# Antibody mutations at the C-terminal edge of PriB

This site on the replication restart protein PriB poses a mixed chemical problem. Its strands display isoleucine, leucine and valine among charged side chains, and they lead into a short, polar tail with an acidic end. An antibody has to cover the nonpolar surface while leaving the neighbouring polar groups with partners or access to water.

The target sequence is: MTNRLELSGIICRTPLRKVSPSGIPHCQFVLEHRSVQEEAGFHRQAWCQMPVIISGHENQAITHSITVGSAVTVRGFISCHKAKNGLSKMVLHAEQIELIDSGD

The starting antibody Fv is: VH: QVQLVQSGAEVKKPGASVKVSCKASGYFNTVPLFHWVRQAPGQGLEWMGRILFQFGLTKYAPRLQDRVTMTRDTSTSTVYMELSSLRSEDTAVYYCARLEYINGISYWYWGQGTTVTVSS VL: DVVMTQSPLSLPVTLGQPASISCKSSQSLLHGRGITVLNWFQQRPGQSPRRLIYEVSKRDSGVPDRFSGSGSGTDFTLKISRVEAEDVGVYYCMQQPKARATFGQGTRLEIK

The predicted pose of the binder on its target:
């Protein structure tokens, strides 16, 4: 079953690092996307703030090159997660992050 | 096909300012990054700065940051570079360049260049 | 800022022979999963620059396969397997995703 998402934008929340109880490292941030898309013959302003998580020891090196203001492309899959308040939130699970611009 | 069209040549006196425009055809369905690069006669390429078009966020070369301003107009798909307090050493060809990624592939487009001459 | 140092600065080459241009960075250009944004540009006399190579080794559209790029970390190379008359010009490397982009000084390729 296909579940592939590619999204480009600017990191708008400071990346946070955590380690799960199983010892797996994670880095979490929010990707702000803005674009103009064609839909039904019209041009639509598209905007979102997508929560992103990147997990695993082998994936942590890129997280030292990104900060608030970095422009990146993220590729991975989406899944919904139940938050503590019982509401579902959508998260992009990153498999690749391309740095477009470091931002500083 | 993306085309970048820059404003025409300028002749300026020392101490004046210049504003060069770079108009892209169509509108952006991506997150384009625009660079400004200059080249003095007989010299190499010098990076001046960049602007993230959709966000208006800028970064400038340290040697120029006190004199350069980059802006954009989303309604006309145009970016601008303004250089103030001009000196003879600012005589150069000024290029804009557009960088974007589509389906993991990088695309780089150059403008035709704008000659700015600073003379007394 | 990252300093990009090219060598040689002047490169006379006989038609049909190979050419090699070195570019060294003052800092490693490795990011995350090993993706390095190192570009090579060609500028023919009197023209705007043209990108040849991106991401160290990927040829841009329409670039002949006699051009190849390689390297990692701090050391990068552009090779031309058989130099043609149309290859005359100045070649620049550029690093991109660090805080500020920077160019090498340029390598002037000439036919001797």
């Amino acid at each position: 079953m296909t579940n592939r998402l590619e999204l480009s934008g600017i990191i708008c929340r400071t990346p946070l690092r955590k380690v799960s109880p199983s010892g797996i490292p994670h880095c979490q941030f929010v990707l702000e996307h803005r674009s103009v898309q064609e839909e039904a013959g019209f041009h639509r302003q598209a905007w979102c703030q997508m929560p992103v998580i990147i997990s695993g020891h082998e994936n942590q090196a890129i997280t030292h090159s990104i900060t608030v203001g970095s422009a990146v492309t993220v590729r991975g899959f989406i899944s919904c997660h139940k938050a503590k308040n019982g509401l579902s939130k959508m998260v992009l699970h990153a498999e690749q992050i391309e740095l477009i611009d470091s931002g500083d | 096909q993306v085309q970048l069209v820059q404003s025409g040549a300028e002749v300026k006196k020392p101490g004046a300012s210049v504003k060069v425009s770079c108009k892209a055809s169509g509108y952006f369905n991506t997150v384009p990054l625009f660079h400004w690069v200059r080249q003095a006669p007989g010299q190499g390429l010098e990076w001046m700065g960049r602007i993230l078009f959709q966000f208006g966020l800028t970064k400038y070369a340290p040697r120029l940051q006190d004199r350069v301003t980059m802006t954009r107009d989303t309604s006309t798909s145009t970016v601008y570079m303004e250089l103030s307090s001009l000196r003879s050493e600012d005589t150069a060809v000024y290029y804009c360049a557009r960088l974007e990624y589509i389906n993991g592939i990088s695309y780089w487009y150059w403008g035709q260049g704008t000659t700015v001459t600073v003379s007394s | 800022d990252v300093v990009m140092t090219q060598s040689p600065l002047s490169l006379p080459v006989t038609l049909g022979q190979p050419a090699s241009i070195s570019c060294k960075s003052s800092q490693s250009l490795l990011h995350g999963r090993g993706i390095t944004v190192l570009n090579w540009f060609q500028q023919r006399p009197g023209q705007s620059p043209r990108r040849l190579i991106y991401e160290v080794s990927k040829r841009d559209s329409g670039v002949p396969d006699r051009f190849s790029g390689s390297g990692s970390g701090t050391d990068f190379t552009l090779k031309i397997s058989r130099v043609e008359a149309e290859d005359v010009g100045v070649y620049y490397c550029m690093q991109q995703p660090k805080a500020r982009a920077t160019f090498g000084q340029g390598t002037r390729l000439e036919i001797k």

All structures here are computed, and each change in binding reflects how a structure prediction model rates the variant's interface, with nothing measured. Antibody residues carry H: or L: for the heavy or light chain, and target residues have no prefix. Numbering runs sequentially along each chain rather than following an antibody scheme. Each trial is made from and compared with the baseline, the best design up to that point.

## Trial 1: L:A99L

L:A99L, in CDR-L3, scores below the baseline. The backbone of the alanine hydrogen-bonds to S102 in the target's tail. Leucine may be too bulky so close to the tail, but the variant cannot be placed reliably on PriB, so crowding is only an inference. Alanine stays.

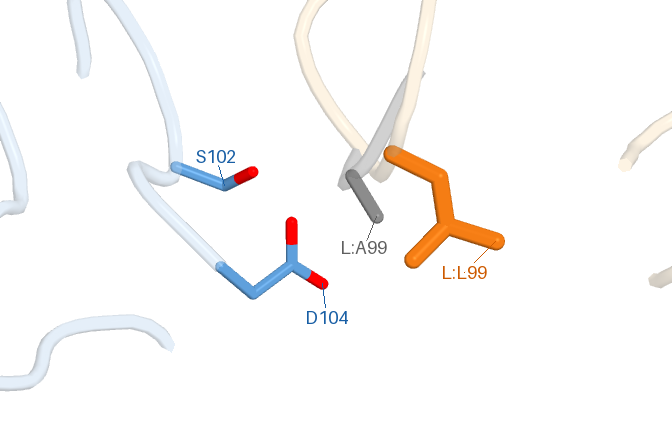
L:A99L beside target S102 and D104, with the old side chain in gray, the new one in orange and target residues in blue. In every panel, a dashed line is a polar contact in that particular model; the description keeps to bonds found in a majority of the models.

## Trial 2: H:N29V, H:Y101D and L:G32Y

Together, H:N29V, H:Y101D and L:G32Y give a large predicted loss. In the baseline, H:Y101 of CDR-H3 rests against I100, while H:N29 only grazes S35, V36 and Q37, and L:G32 just reaches I62. The variant's binding geometry is uncertain. Aspartate removes an aromatic ring and brings negative charge toward an acidic strand, a plausible cost that cannot be separated from the other mutations. None is kept.

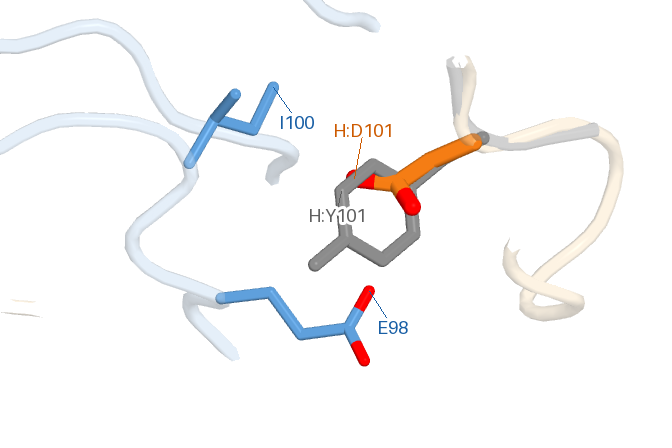
H:Y101D near target E98 and I100, with the variant superimposed on the baseline pose.

## Trial 3: H:L33Y

Predicted binding is weaker with H:L33Y. The leucine, in CDR-H1, lies against D101, and the model finds no dependable arrangement for the tyrosine variant. A longer, rigid side chain may fit this space poorly. The baseline keeps leucine.

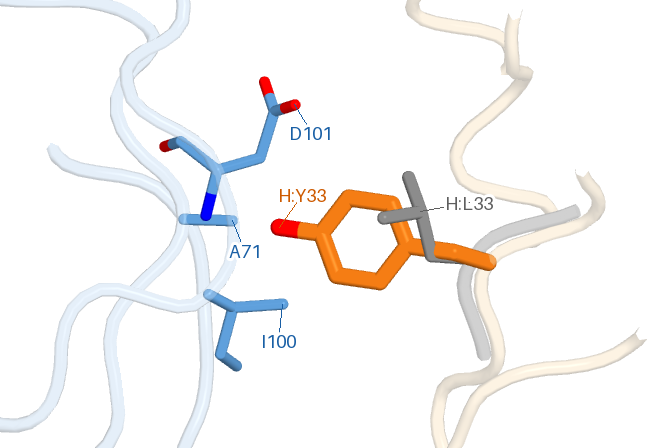
H:L33Y overlaid on the baseline pose, with target A71, I100 and D101.

## Trial 4: H:L99Y

H:L99Y, in CDR-H3, brings a large predicted gain. Leucine has no consistent contact with PriB, whereas tyrosine lies against I100 and hydrogen-bonds to its backbone. Tyrosine probably suits this strand because it offers both a ring for the nonpolar side chain and a hydroxyl for the main chain.

Elsewhere, H:V31 now meets I100, H:Y101 reaches E98, and the H:N103 backbone hydrogen-bonds to E98. The hydrogen bond from L:R33 to N59 disappears, as does the one between the backbones of L:P97 and S102. This variant becomes the baseline.

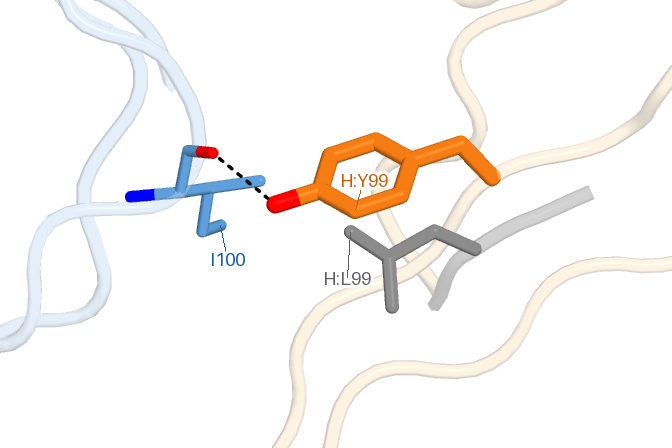
H:L99Y beside target I100.

## Trial 5: H:V31N, H:L52W and H:F55Q

The variant with H:V31N, H:L52W and H:F55Q is a far poorer predicted binder. In the baseline, H:F55 of CDR-H2 covers a patch formed by G9, I10, E32, H33 and R34. H:V31 touches S8 and I100, and H:L52 brushes I10 and A71. No trustworthy pose emerges for the variant. Polar amides may cover this surface less well, and tryptophan may crowd it, but the effects cannot be told apart. The set is dropped.

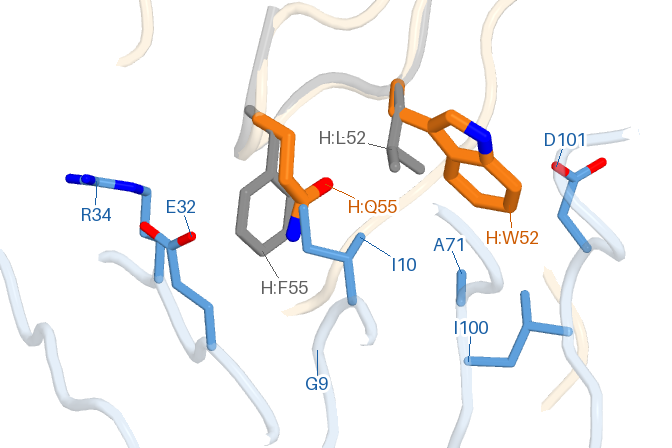
H:F55Q and H:L52W superimposed on the baseline pose, with target G9, I10, E32, R34, A71, I100 and D101.

## Trial 6: H:Q54L and H:Y99R

Pairing H:Q54L with H:Y99R is predicted to be very damaging. H:L54 keeps the glutamine's contact with R34 and adds S35. H:R99 preserves the hydrogen bond to the I100 backbone but no longer nestles against that residue. H:F55 also loses H33, and H:N103 loses its bond to E98. The result suggests that the tyrosine ring matters beyond its hydrogen bond, although H:Q54L may share the blame. Neither is carried forward.

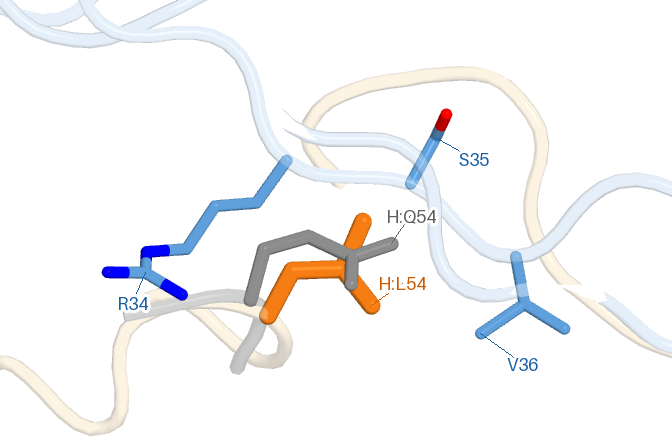
H:Q54L beside target R34, S35 and V36.

## Trial 7: H:R50L

H:R50L scores far below the baseline. This CDR-H2 arginine forms a salt bridge with D101, which the shorter, uncharged leucine cannot make, and the variant has no well-defined placement on the target. The charge pair is likely an anchor for the interface, and arginine is retained.

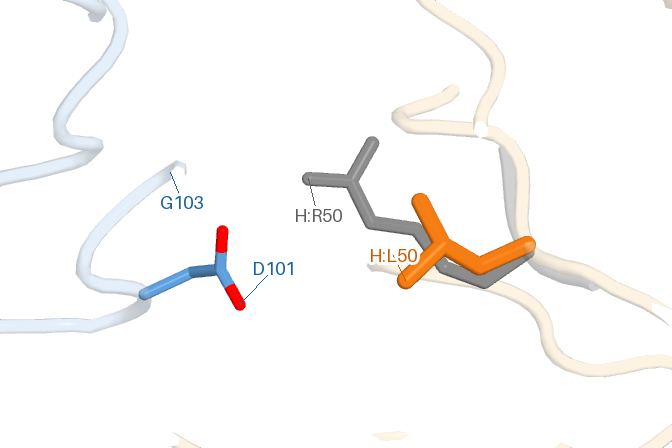
H:R50L overlaid on the baseline pose, with target D101 and G103.

## Trial 8: H:Y99R, H:Y101H and H:G104I

With H:Y99R, H:Y101H and H:G104I, all in CDR-H3, predicted binding is much weaker. H:R99 again keeps only the hydrogen bond to the I100 backbone. H:H101 still touches I100 but falls short of E98, and H:I104 lacks the glycine's backbone hydrogen bond to E98. H:N103 lets go of E98 and H:V31 of I100, although H:L52 gains contact with I10. The loop appears to fit the strand less closely, with no single mutation isolated as the cause. The baseline stands.

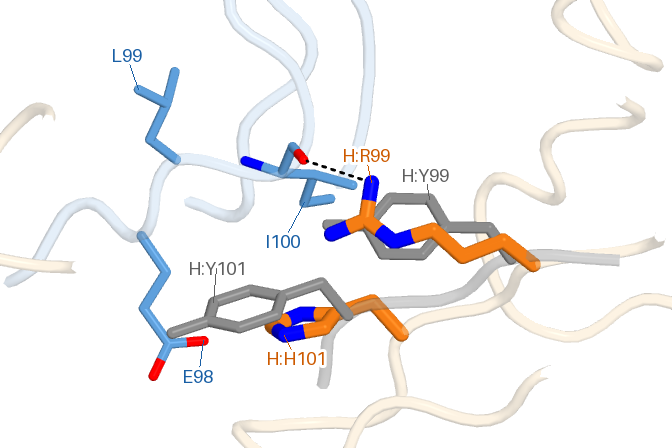
H:Y101H and H:Y99R beside target E98, L99 and I100.

## Trial 9: H:Y101R

H:Y101R gives a predicted loss. Arginine stays against E98 and forms a salt bridge with it, but gives up the tyrosine's contact with I100. The backbone hydrogen bonds from H:N103 and H:G104 to E98 vanish, as does the contact of H:V31 with I100, while L:P97 regains its main-chain pairing with S102. Matching the charge of E98 apparently does not repay the lost nonpolar cover and loop hydrogen bonds. Tyrosine stays.

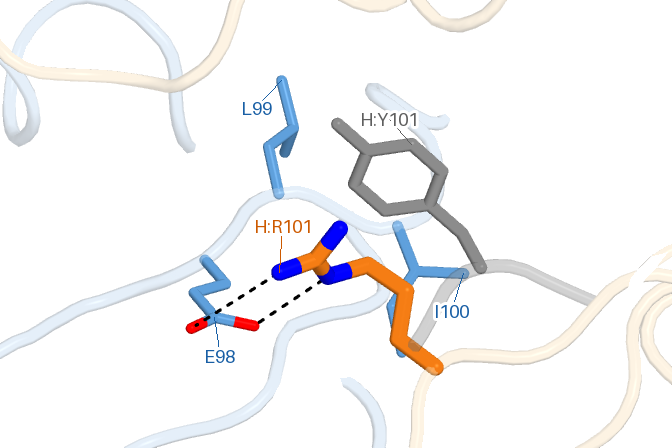
H:Y101R beside target E98, L99 and I100.

## Trial 10: L:H31R and L:P97L

The combination of L:H31R and L:P97L scores above the baseline. In CDR-L1, arginine keeps the histidine's contact with target L99 but not with S65. In CDR-L3, leucine makes the same backbone hydrogen bond to S102 as proline. These contacts do not explain the gain, though added positive charge near an acidic region or a less constrained loop could contribute. Both mutations enter the baseline.

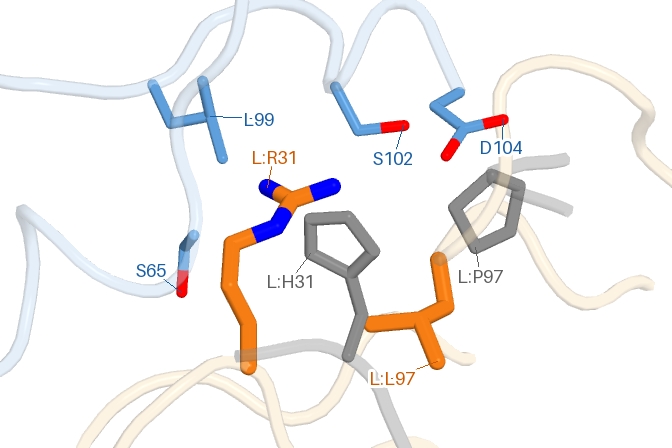
L:H31R and L:P97L with target S65, L99, S102 and D104.

## Trial 11: L:G32N

L:G32N is predicted to be tolerated, scoring about level with the baseline. Glycine skims S65, and asparagine makes only glancing contact with I62 and S65. This CDR-L1 position seems to lie at the rim, where a small polar side chain adds little. Glycine is kept.

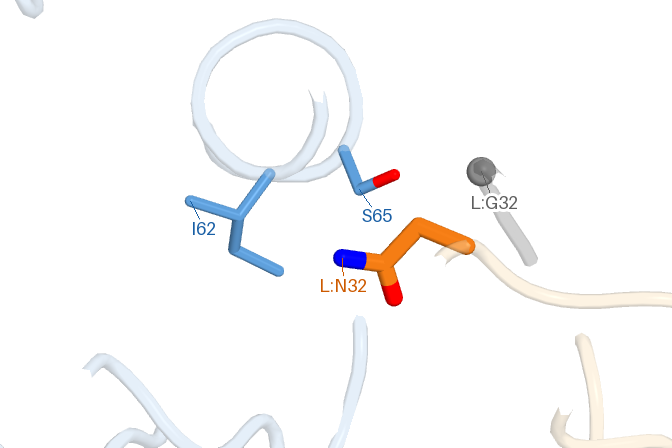
L:G32N near target I62 and S65.

## Trial 12: H:Q54K, L:L97S and L:A99S

H:Q54K, L:L97S and L:A99S together make a poorer predicted binder. Lysine has only a faint contact with R34, where glutamine sits closely, perhaps because like charges repel. Both serines keep their backbone hydrogen bonds to S102. L:S99 stays against G103, bonds to D101 and trades close packing with D104 for a backbone hydrogen bond, while H:N29 gains a bond to the V36 backbone. The added hydrogen bonds may do little more than replace those to water. The set is not kept.

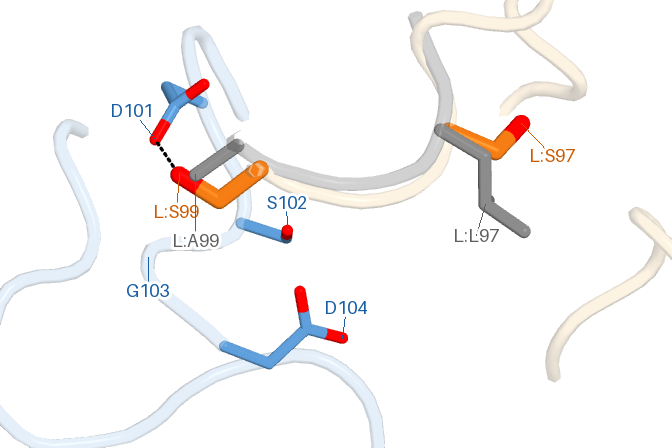
L:A99S and L:L97S beside target D101, S102, G103 and D104.

## Trial 13: H:F28N and L:A99T

H:F28N with L:A99T is predicted to be damaging. The phenylalanine's light contact with S35 and V36 is gone, and neighbouring H:Y27 loses target H43. L:T99 adds hydrogen bonds to D101, S102 and the G103 backbone, but lacks the alanine's contact with D104. The phenylalanine may support the shape of CDR-H1, or threonine may suit the tail less well. Both original residues remain.

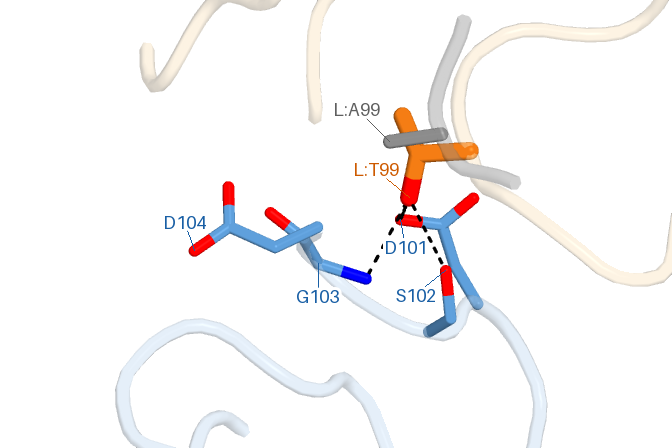
L:A99T beside target D101, S102, G103 and D104.

## Trial 14: H:P32V, H:L52I and H:Q54Y

Predicted binding is stronger with H:P32V, H:L52I and H:Q54Y. Where glutamine meets only R34, H:Y54 lies along R34, S35 and V36. The β-branched H:I52 rests on I10, whereas leucine rests on A71. Neither H:P32 nor H:V32 touches PriB consistently, so any effect there is presumably indirect. Broader cover of the strands is a reasonable explanation, but the credit belongs to the set, which joins the baseline.

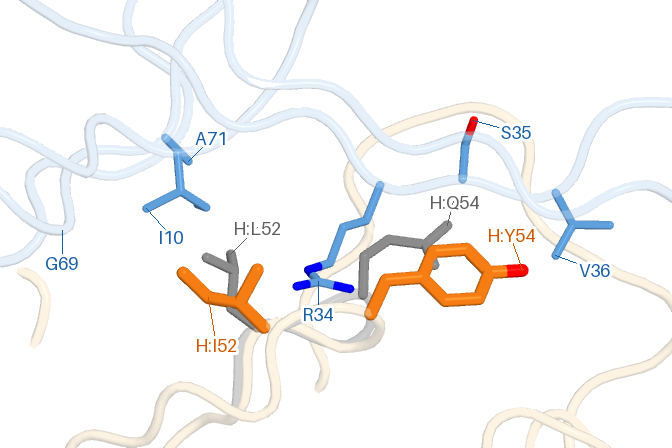
H:Q54Y and H:L52I with target I10, R34, S35, V36, G69 and A71.

## Trial 15: H:L33F and H:Y99N

Combining H:L33F and H:Y99N produces a large predicted loss. Phenylalanine keeps D101 and also reaches I100, but the short H:N99 makes neither the tyrosine's contact with I100 nor its hydrogen bond. CDR-H1 contacts shift: H:T30 meets S8 and H33, H:V31 exchanges S8 for A71, and H:F28 loses its main-chain pairing with V36. The bond from H:N103 to E98 also goes. Removing the tyrosine is a likely cost, and the bulkier H:F33 may add to it. Neither mutation is kept.

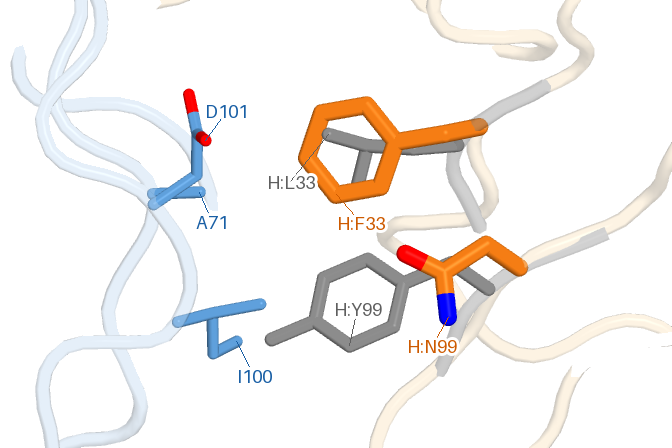
H:L33F and H:Y99N with target A71, I100 and D101.

## The resulting design

The best design overall is the trial 14 variant, a far better predicted binder than the start, with a confidently modelled interface. It carries H:P32V, H:L52I, H:Q54Y, H:L99Y, L:H31R and L:P97L.

Its sequence is: VH: QVQLVQSGAEVKKPGASVKVSCKASGYFNTVVLFHWVRQAPGQGLEWMGRIIFYFGLTKYAPRLQDRVTMTRDTSTSTVYMELSSLRSEDTAVYYCARYEYINGISYWYWGQGTTVTVSS VL: DVVMTQSPLSLPVTLGQPASISCKSSQSLLRGRGITVLNWFQQRPGQSPRRLIYEVSKRDSGVPDRFSGSGSGTDFTLKISRVEAEDVGVYYCMQQLKARATFGQGTRLEIK

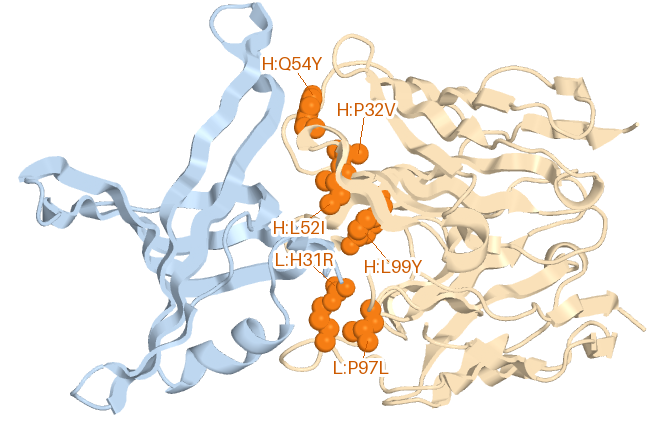
The whole final complex, with PriB in pale blue, the antibody in pale orange and the side chains that differ from the start as orange spheres.

## What PriB wants from a binder

The predictions favor aromatic cover and well-placed polar partners along the strand from E98 to D101. Single mutations give the clearest support to tyrosine at H:99, which meets both the side chain and backbone of I100, and to arginine at H:50, which pairs with D101. Tyrosine is also preferred at H:101, where it spans E98 and I100 while the H:N103 and H:G104 backbones bond to E98.

Around I10 and R34, the favored surface is nonpolar and aromatic, made of H:V31, H:I52, H:Y54 and H:F55, though this evidence comes from grouped mutations. In the light chain, L:R31 and L:L97 are favored as a pair, and a small alanine at L:99 sits against the tail while its backbone bonds to S102.

The predictions argue against removing the H:R50 charge or the H:Y99 ring, and against enlarging H:L33 or L:A99. They also caution against trading close packing for an extra salt bridge or hydrogen bond, since variants that gain such bonds can still score below the baseline.